# Fitting an antibody to a GreA/GreB family factor

How does an antibody grip a surface where greasy side chains lie between an acidic stretch and a pair of arginines? Covering hydrocarbon is usually favorable, but taking water away from a charge has a cost. That is the problem posed by our target, a GreA/GreB family transcription elongation factor from Prosthecobacter.

Here is the target: MSKIHYYDRIRLRPLHTTESSEEDDLCIQIVYPQEADAVAGRISSEAPVGQAALHRKEGETITFNAQGQRMRMRIISIEKHGVTA

And here is our starting antibody Fv: VH: QVQLVQSGAEVKKPGSSVKVSCKASGGYLFFQYTSWVRQAPGQGLEWMGGIRPFFAFRNYAQKFQGRVTITADESTSTAYMELSSLRSEDTAVYYCAREVRNNDDRSGLFTITSHIWGQGTTVTVSS VL: QSALTQPASVSASPGQSITISCTGTSSDVGSYNLVSWYQQHPGKAPKLLIFDFEKRPSGVSHRFSGSKSGNTASLTISGLQAEDEADYYCASYQAQVVEVFGTGTKVTVL

Structure prediction before any mutation:
Amino acid sequence: MSKIHYYDRIRLRPLHTTESSEEDDLCIQIVYPQEADAVAGRISSEAPVGQAALHRKEGETITFNAQGQRMRMRIISIEKHGVTA
Amino acid sequence: QVQLVQSGAEVKKPGSSVKVSCKASGGYLFFQYTSWVRQAPGQGLEWMGGIRPFFAFRNYAQKFQGRVTITADESTSTAYMELSSLRSEDTAVYYCAREVRNNDDRSGLFTITSHIWGQGTTVTVSS
Amino acid sequence: QSALTQPASVSASPGQSITISCTGTSSDVGSYNLVSWYQQHPGKAPKLLIFDFEKRPSGVSHRFSGSKSGNTASLTISGLQAEDEADYYCASYQAQVVEVFGTGTKVTVL
Repeated sequence: MSKIHYYDRIRLRPLHTTESSEEDDLCIQIVYPQEADAVAGRISSEAPVGQAALHRKEGETITFNAQGQRMRMRIISIEKHGVTA
Repeated sequence: QVQLVQSGAEVKKPGSSVKVSCKASGGYLFFQYTSWVRQAPGQGLEWMGGIRPFFAFRNYAQKFQGRVTITADESTSTAYMELSSLRSEDTAVYYCAREVRNNDDRSGLFTITSHIWGQGTTVTVSS
Repeated sequence: QSALTQPASVSASPGQSITISCTGTSSDVGSYNLVSWYQQHPGKAPKLLIFDFEKRPSGVSHRFSGSKSGNTASLTISGLQAEDEADYYCASYQAQVVEVFGTGTKVTVL
């Protein structure tokens, strides 16, 4: 079963809302800290969500604190980086 | 279907402040980037700054650094832009815009699947 | 921070194709695929036409296409129609978080 590694693109669904849709999902790429880019959704492996998601699998629920809020999110999909022709 | 509804037109005196609201209906603001752009009469679009609340990220154009404050309220799905020390040249239409990014293996890292603008808020600064 | 350079105006007859250039630097257009194009009719909010330099959102006509080469992005409008008469703006991110708009292009349909 594939686990989240650096440069993977992941979709996370919040579990704290009852009106979830794909537009409410958090889409990020896990990167090394020096490559972080909040506008592009590139998040440091050292950030709370990065630490929580790294090495986890699709379908798992992760919990972390962000901006004073406790977040519960399900890993909906993992797109592996480096998949090329 | 997400819509951005902005607060109504305002008339302000020089030296005062204005706070424009931007409410996202049918959506969740916390994970998405909300930007603020203004357009003076007869002129082009000018980026002022933006916020991505989940990332604790705010950025401001250098021109507005120190005069602009952008915030968001998660519970009401509302973003705010406050511009202080108003001058006549701040007369403009102020827009909020929201980007929704999704995974798309054809477009590299992520793609924008929705990019919605509010209706605009006219701010007039006059003596 | 300099605006991206666009021609001030472009005009053509119905049915023709036009191309609007958006010239930036290696620090923005040249480095990022995050180039967008917007259409704005008078008195209206801008509307997204192209994102990620070449992608069209749902509901945008196939007559609009985007491309990028080096430090220059381009918007092409094929089969020009009267309703295409509007202002067009490109936008790109510059190094590390600054978004910049182009100077804008007024398209006139003759």

Binder residues carry H: for the heavy chain or L: for the light chain, and target residues have no prefix. Numbering is sequential along each chain. All the structures are computed, and each substitution's effect is inferred from a model's assessment of the interface, not measured. Every variant is built on, and compared with, the best design so far, the incumbent.

## CDR-H3 and CDR-H2 against the strands

We begin in CDR-H3 with H:N102F, H:N103P and H:F110I. H:Asn102 hydrogen-bonds to Arg11, H:Asn103 only grazes the strands, and H:Phe110 lies against Arg9, Cys27, Ile28 and Gln29. The variant comes out ahead in the prediction and becomes the incumbent. H:Phe102 now covers Arg9, Ile10 and Cys27, while H:Ile110 meets Ala40. H:Pro103 rests on Ile28, Gln29 and Gly41, with a backbone hydrogen bond to Arg9. A stiffer loop presenting more hydrocarbon may suit these strands, though the credit cannot be divided.

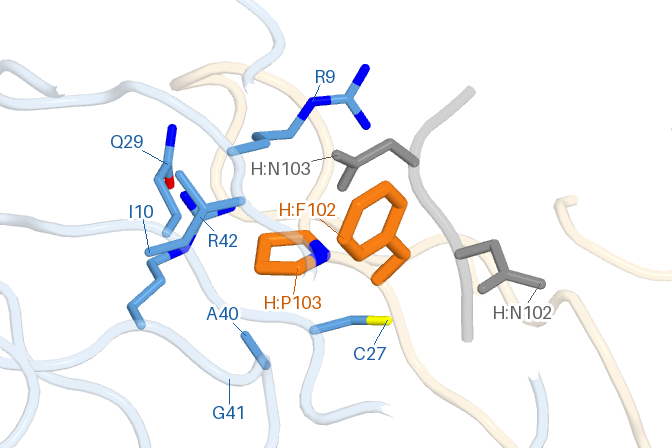
H:N103P and H:N102F near Arg9, Cys27 and Gln29, with the old binder laid onto the new pose, old side chains gray, new ones orange and target residues blue. Dashes in these pictures mark polar contacts in a single prediction; the description keeps to bonds found in a majority of the models.

Next come H:F54Y and H:D105S. In CDR-H2, H:Phe54 sits among Leu26, Val49, Phe64 and Ala66, while H:Asp105 in CDR-H3 is peripheral. Predicted binding weakens. The tyrosine keeps those neighbors and adds a backbone hydrogen bond to Gln67, and the serine stays peripheral. Perhaps a hydroxyl is unwelcome in so oily a patch.

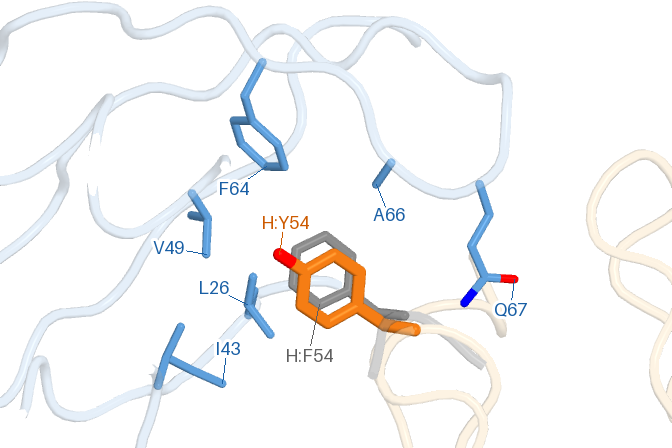
H:F54Y among Leu26, Val49, Phe64 and Ala66.

H:R101H replaces a CDR-H3 arginine that just brushes Cys27 and Val39. By the model, this variant is less likely to bind. Histidine settles against Cys27, but the pose shifts, trading contacts elsewhere. The arginine may help position the loop.

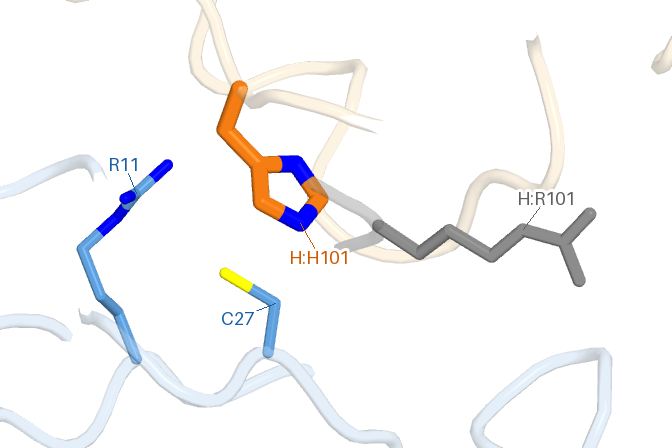
H:R101H beside Arg11 and Cys27, with the old binder laid onto the new pose.

Now consider H:F54I with H:A56G, changing the phenylalanine in the oily patch and an alanine that skims Gln67. The pair is predicted to bind more tightly, and we carry both forward. H:Ile54 touches Leu26 and Phe64, and the glycine still skims Gln67. Contacts actually thin out, so they do not explain the gain; an easier fit for the loop is one possibility.

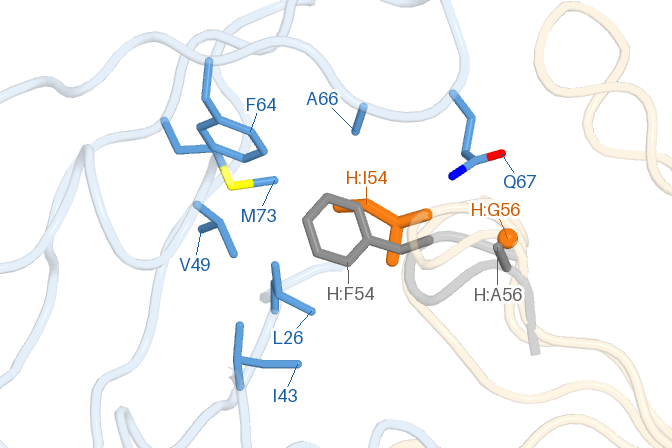
H:F54I and H:A56G near Leu26, Phe64 and Gln67.

## CDR-H1 and the acidic stretch

H:G27H and H:Y28H in CDR-H1 arrive with H:I110E. The glycine is barely within reach of Asp24, and the isoleucine touches Ala40. H:Tyr28 leans on Thr17 and Asp24, with a backbone hydrogen bond to the latter. The prediction is about level, so the incumbent stays. In a shifted pose, H:His27 hydrogen-bonds to Glu23, H:His28 touches Asp24 and H:Glu110 finds no lasting partner. H:Arg101 and L:Lys55 approach Arg9, where repulsion may offset any gains.

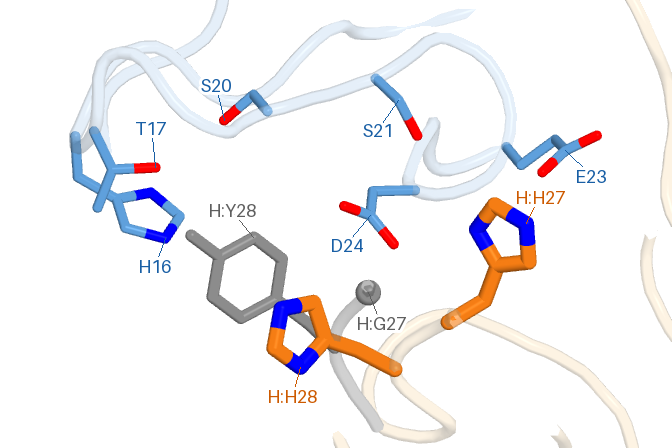
H:Y28H and H:G27H near Thr17, Glu23 and Asp24.

H:G27N and H:F30L change that same glycine and a phenylalanine resting on Met71. This variant comes out far behind in the prediction. The asparagine hardly engages Asp24, the leucine reaches Gln67 and Met71, and H:Tyr28 loses Thr17. Such modest changes leave the size of the drop unexplained.

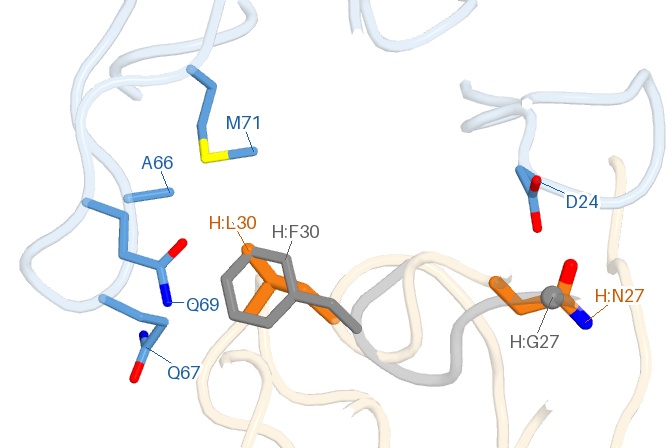
H:F30L and H:G27N with Asp24, Gln67 and Met71.

At the base of CDR-H3, H:R98N replaces an arginine that forms a salt bridge with Asp24 and hydrogen-bonds to the Glu23 backbone. The variant is predicted to bind more weakly. Asparagine makes no stable contact, and CDR-H1 loses hydrogen bonds too. A short, neutral side chain probably cannot secure this acidic stretch.

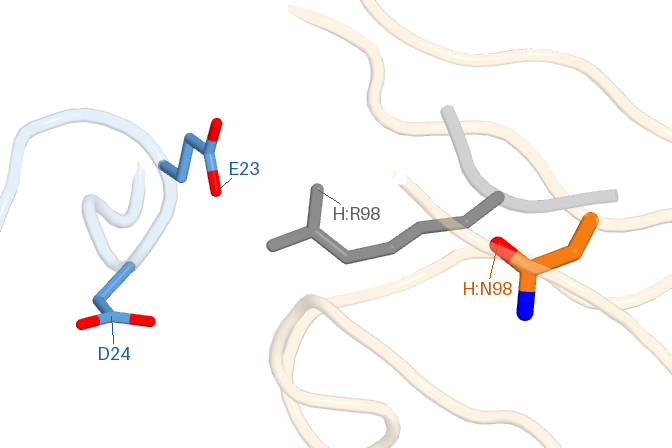
H:R98N beside Glu23 and Asp24.

## Side chains and backbone across the site

Take H:G56S with H:F102W. The glycine lies at the fringe of Gln67, and the phenylalanine covers Arg9 and Cys27. Binding becomes less likely, by the model. Serine remains marginal and tryptophan adds Ile10 and Arg11, but H:Ile54 loses Leu26. Either substitution might disturb the seating of CDR-H2.

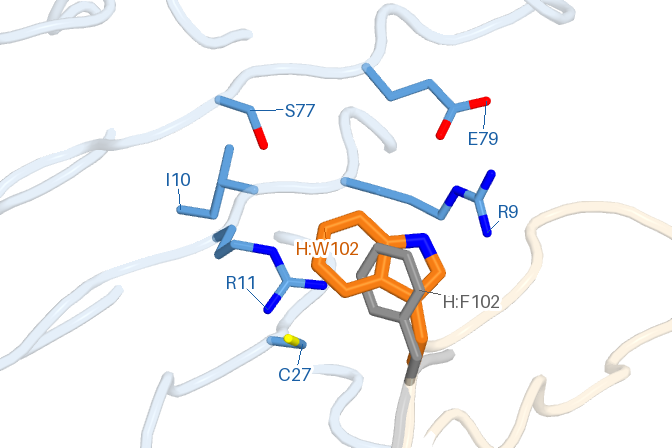
H:F102W against Arg9, Ile10, Arg11 and Cys27.

H:F31H alters a CDR-H1 ring nestled against Pro14, Met71 and Met73. It falls behind in the prediction. Histidine turns to Leu26 and Asp24, hydrogen-bonding to the aspartate's backbone. The new polar contacts apparently do not repay abandoning the methionines, whose flexible side chains fit well around a nonpolar ring.

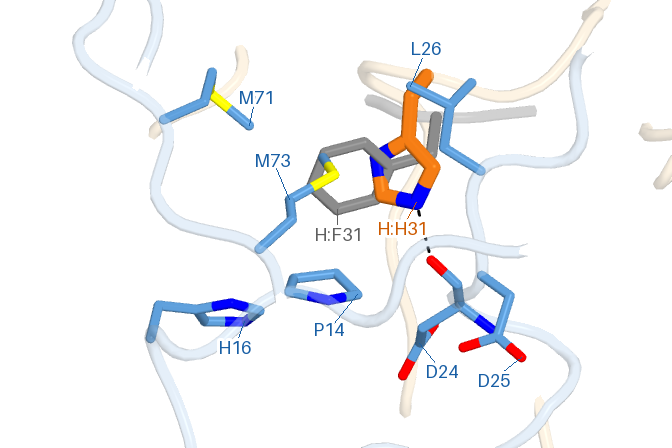
H:F31H with Pro14, Asp24, Met71 and Met73.

Back in CDR-H3, we have H:F102G, H:D104G and H:D105N. Beforehand, the ring covers Arg9 and Cys27, H:Asp104 grazes Arg9, and H:Asp105 hydrogen-bonds to His81. The model expects weaker binding. The pose moves, H:Gly102 and H:Asn105 make only glancing contact, and H:Gly104 gains a backbone hydrogen bond to Arg9. Lost packing and a floppier loop are both plausible costs.

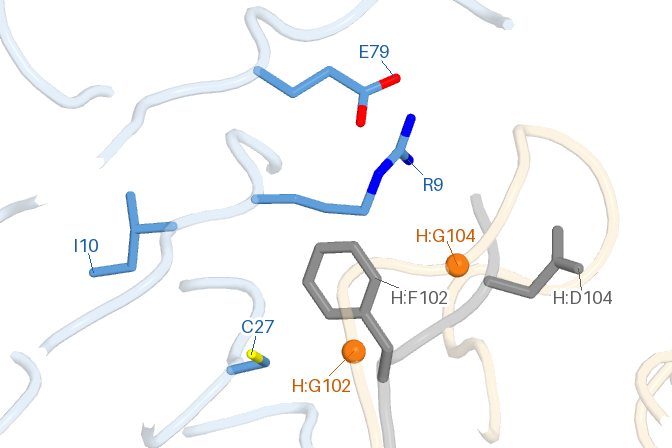
H:D104G and H:F102G near Arg9 and Cys27.

H:R52K comes paired with H:F102L. The CDR-H2 arginine hydrogen-bonds to the backbone of Ala38 and Val39, and the phenylalanine again covers Arg9 and Cys27. The variant is far less likely to bind, by the model. Both replacements scarcely reach the target. Lysine keeps the charge but lacks arginine's flat array of hydrogen-bond donors, which may matter, as may the missing ring.

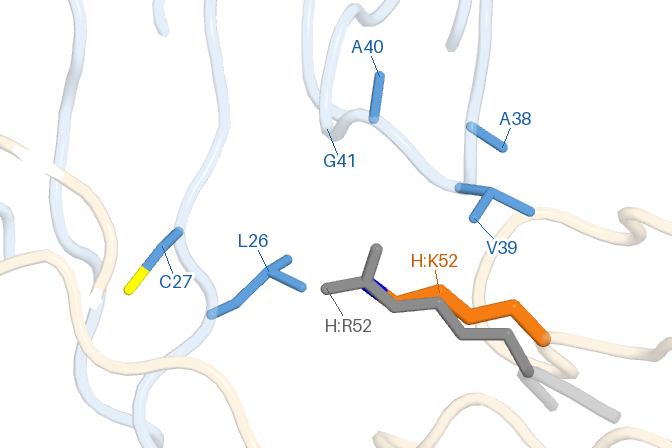
H:R52K beside Ala38 and Val39.

H:R98S returns to the arginine that holds Asp24 and the Glu23 backbone. This variant comes out behind in the prediction. Serine has no lasting contact, and H:Tyr28 loses its backbone hydrogen bond to Asp24, as it did with H:R98N. Both single substitutions suggest a need for arginine's reach and charge.

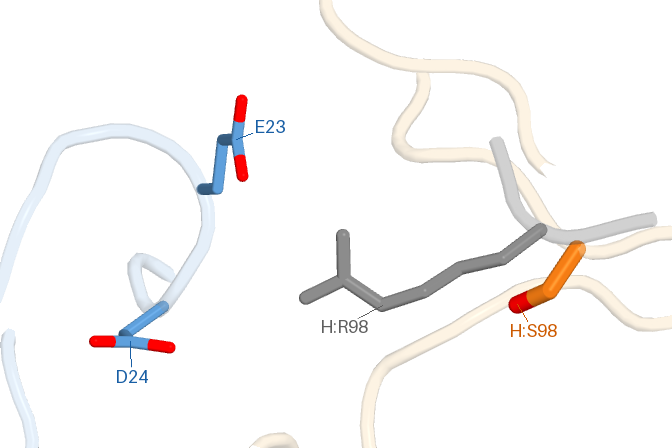
H:R98S near Glu23 and Asp24.

What about H:Y28W, where the tyrosine lies along Thr17 and Asp24? Predicted binding is weaker. Tryptophan retains those contacts and the backbone hydrogen bond, and even adds His16. The contacts offer no explanation, though the larger ring may be awkward to accommodate.

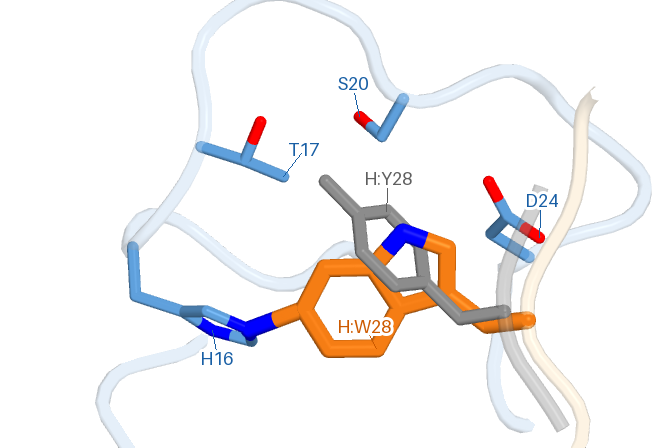
H:Y28W alongside His16, Thr17 and Asp24.

## Around Gly41 and the neighboring helix

H:P103Q is combined with L:Y93H and L:V98I in CDR-L3. The proline sits on Ile28, Gln29 and Gly41, L:Tyr93 brushes Asp37 and Val39, and L:Val98 rests on Val39. The combination trails the incumbent in the prediction. None of the new residues holds a contact, the pose shifts, and CDR-H2 loses contacts with Ala38 and Val39. The cause could lie in either chain.

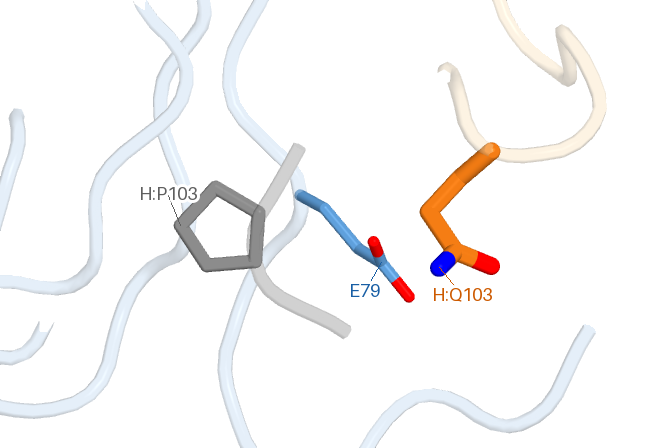
H:P103Q and Glu79, with the old binder laid onto the new pose.

H:P103Y changes only that proline on Ile28, Gln29 and Gly41. The model finds this variant less likely to bind. Tyrosine ends up against Glu79 in an altered pose. Proline's compact ring and restricted backbone probably help seat the loop.

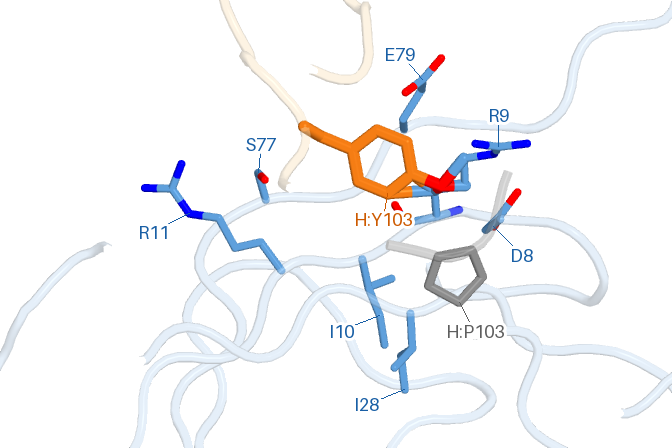
H:P103Y near Arg9, Ile28 and Glu79, with the old binder laid onto the new pose.

H:R52S and H:I110L replace the arginine bonded to the Ala38 and Val39 backbone and the isoleucine on Ala40. Together they are predicted to bind more weakly. Serine loses touch, and leucine meets Arg9, Ile28 and Gly41 as the pose shifts. H:Arg101 picks up the Val39 backbone, which may partly compensate for the missing arginine.

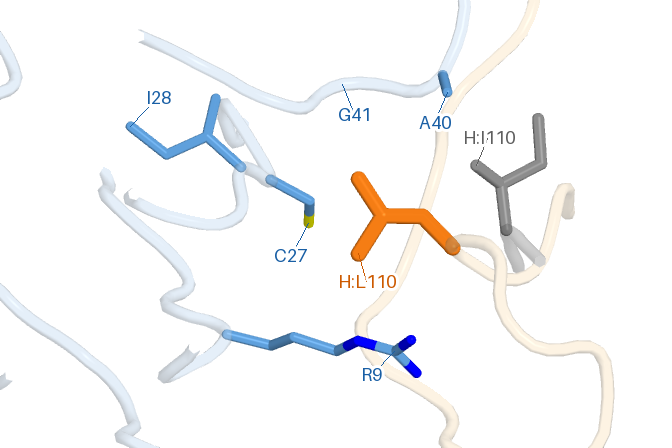
H:I110L near Arg9, Ile28 and Gly41, with the old binder laid onto the new pose.

## Beside Glu23 and Asp24

H:Y28I revisits the tyrosine that touches Thr17 and makes a backbone hydrogen bond to Asp24. This variant is more likely to bind, by the model, and becomes the incumbent. Isoleucine keeps only the packing against Asp24, so added contact is not the reason. Given the tryptophan result, less bulk may let CDR-H1 settle more comfortably.

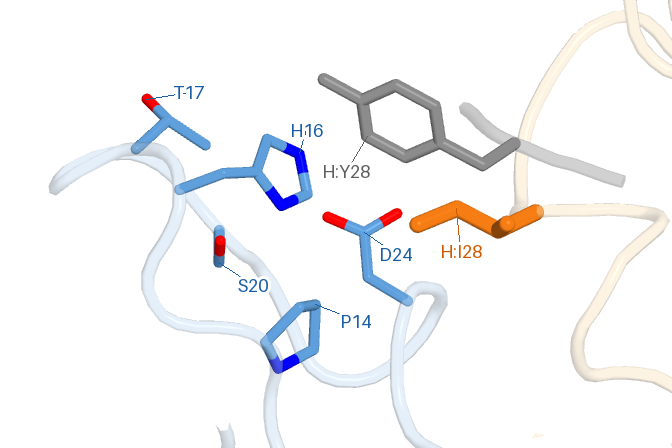
H:Y28I near Thr17 and Asp24.

H:V100K and H:I110L both fall in CDR-H3. In this incumbent, the valine has no regular target contact, while the isoleucine lies against Arg9, Ile28 and Gln29. Predicted binding is much weaker. Lysine merely skirts Glu22 through Asp25, leucine moves to Cys27, and the shifted pose loses contacts with Glu23. An unpaired charge may be disrupting the loop, although leucine could contribute.

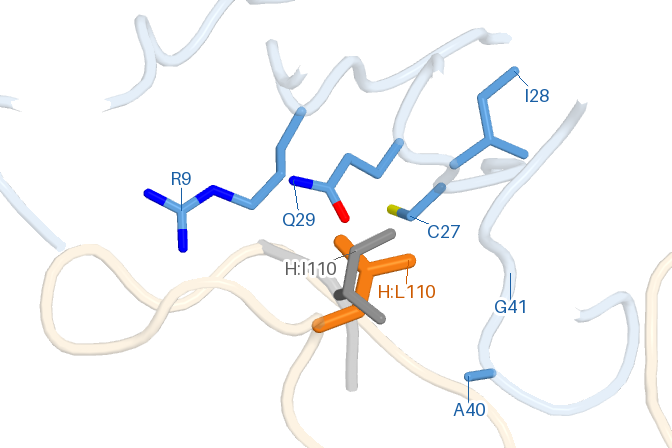
H:I110L with Arg9, Cys27, Ile28 and Gln29.

## The interface as a whole

The best design is the H:Y28I variant, which also carries H:F54I, H:A56G, H:N102F, H:N103P and H:F110I. It comes out far ahead of the start in the prediction, with moderate confidence in the modelled interface.

Its sequence is: VH: QVQLVQSGAEVKKPGSSVKVSCKASGGILFFQYTSWVRQAPGQGLEWMGGIRPIFGFRNYAQKFQGRVTITADESTSTAYMELSSLRSEDTAVYYCAREVRFPDDRSGLITITSHIWGQGTTVTVSS VL: QSALTQPASVSASPGQSITISCTGTSSDVGSYNLVSWYQQHPGKAPKLLIFDFEKRPSGVSHRFSGSKSGNTASLTISGLQAEDEADYYCASYQAQVVEVFGTGTKVTVL

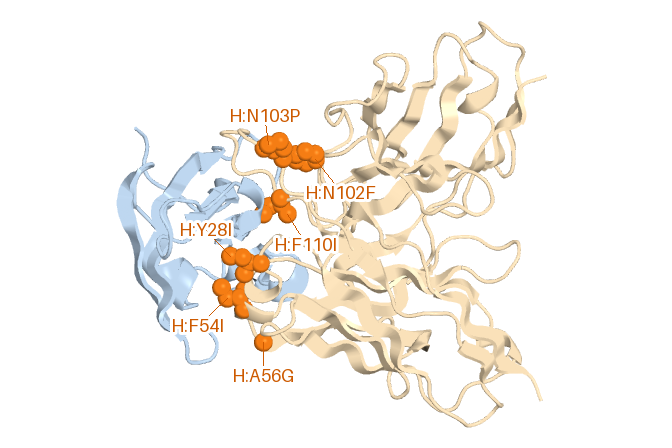
The final complex, with the target pale blue, the binder pale orange and side chains that differ from the start as orange spheres.

So what does this target want? The predictions favor nonpolar side chains over the patch around Leu26, Phe64 and Met71, supplied by H:Phe30, H:Phe31, H:Ile54 and H:Phe55. For polar contacts, they favor arginine at H:52, facing the Val39 backbone, and at H:98, although its salt bridge to Asp24 is not evident in the final pose. In CDR-H3 they also favor H:Arg101, H:Phe102, H:Pro103 and H:Ile110, and beside Asp24 a compact isoleucine at H:28. Single substitutions support the choices at H:28, H:31, H:98, H:101 and H:103; the rest depend on combined changes or contacts alone.

The predictions argue against polar rings in the oily patch, shortened arginines and tryptophan at H:28 or H:102. They also caution against adding lysine at H:100 simply because acids are nearby. On this surface, they favor side chains that fit their local chemistry over those that merely touch more of the target.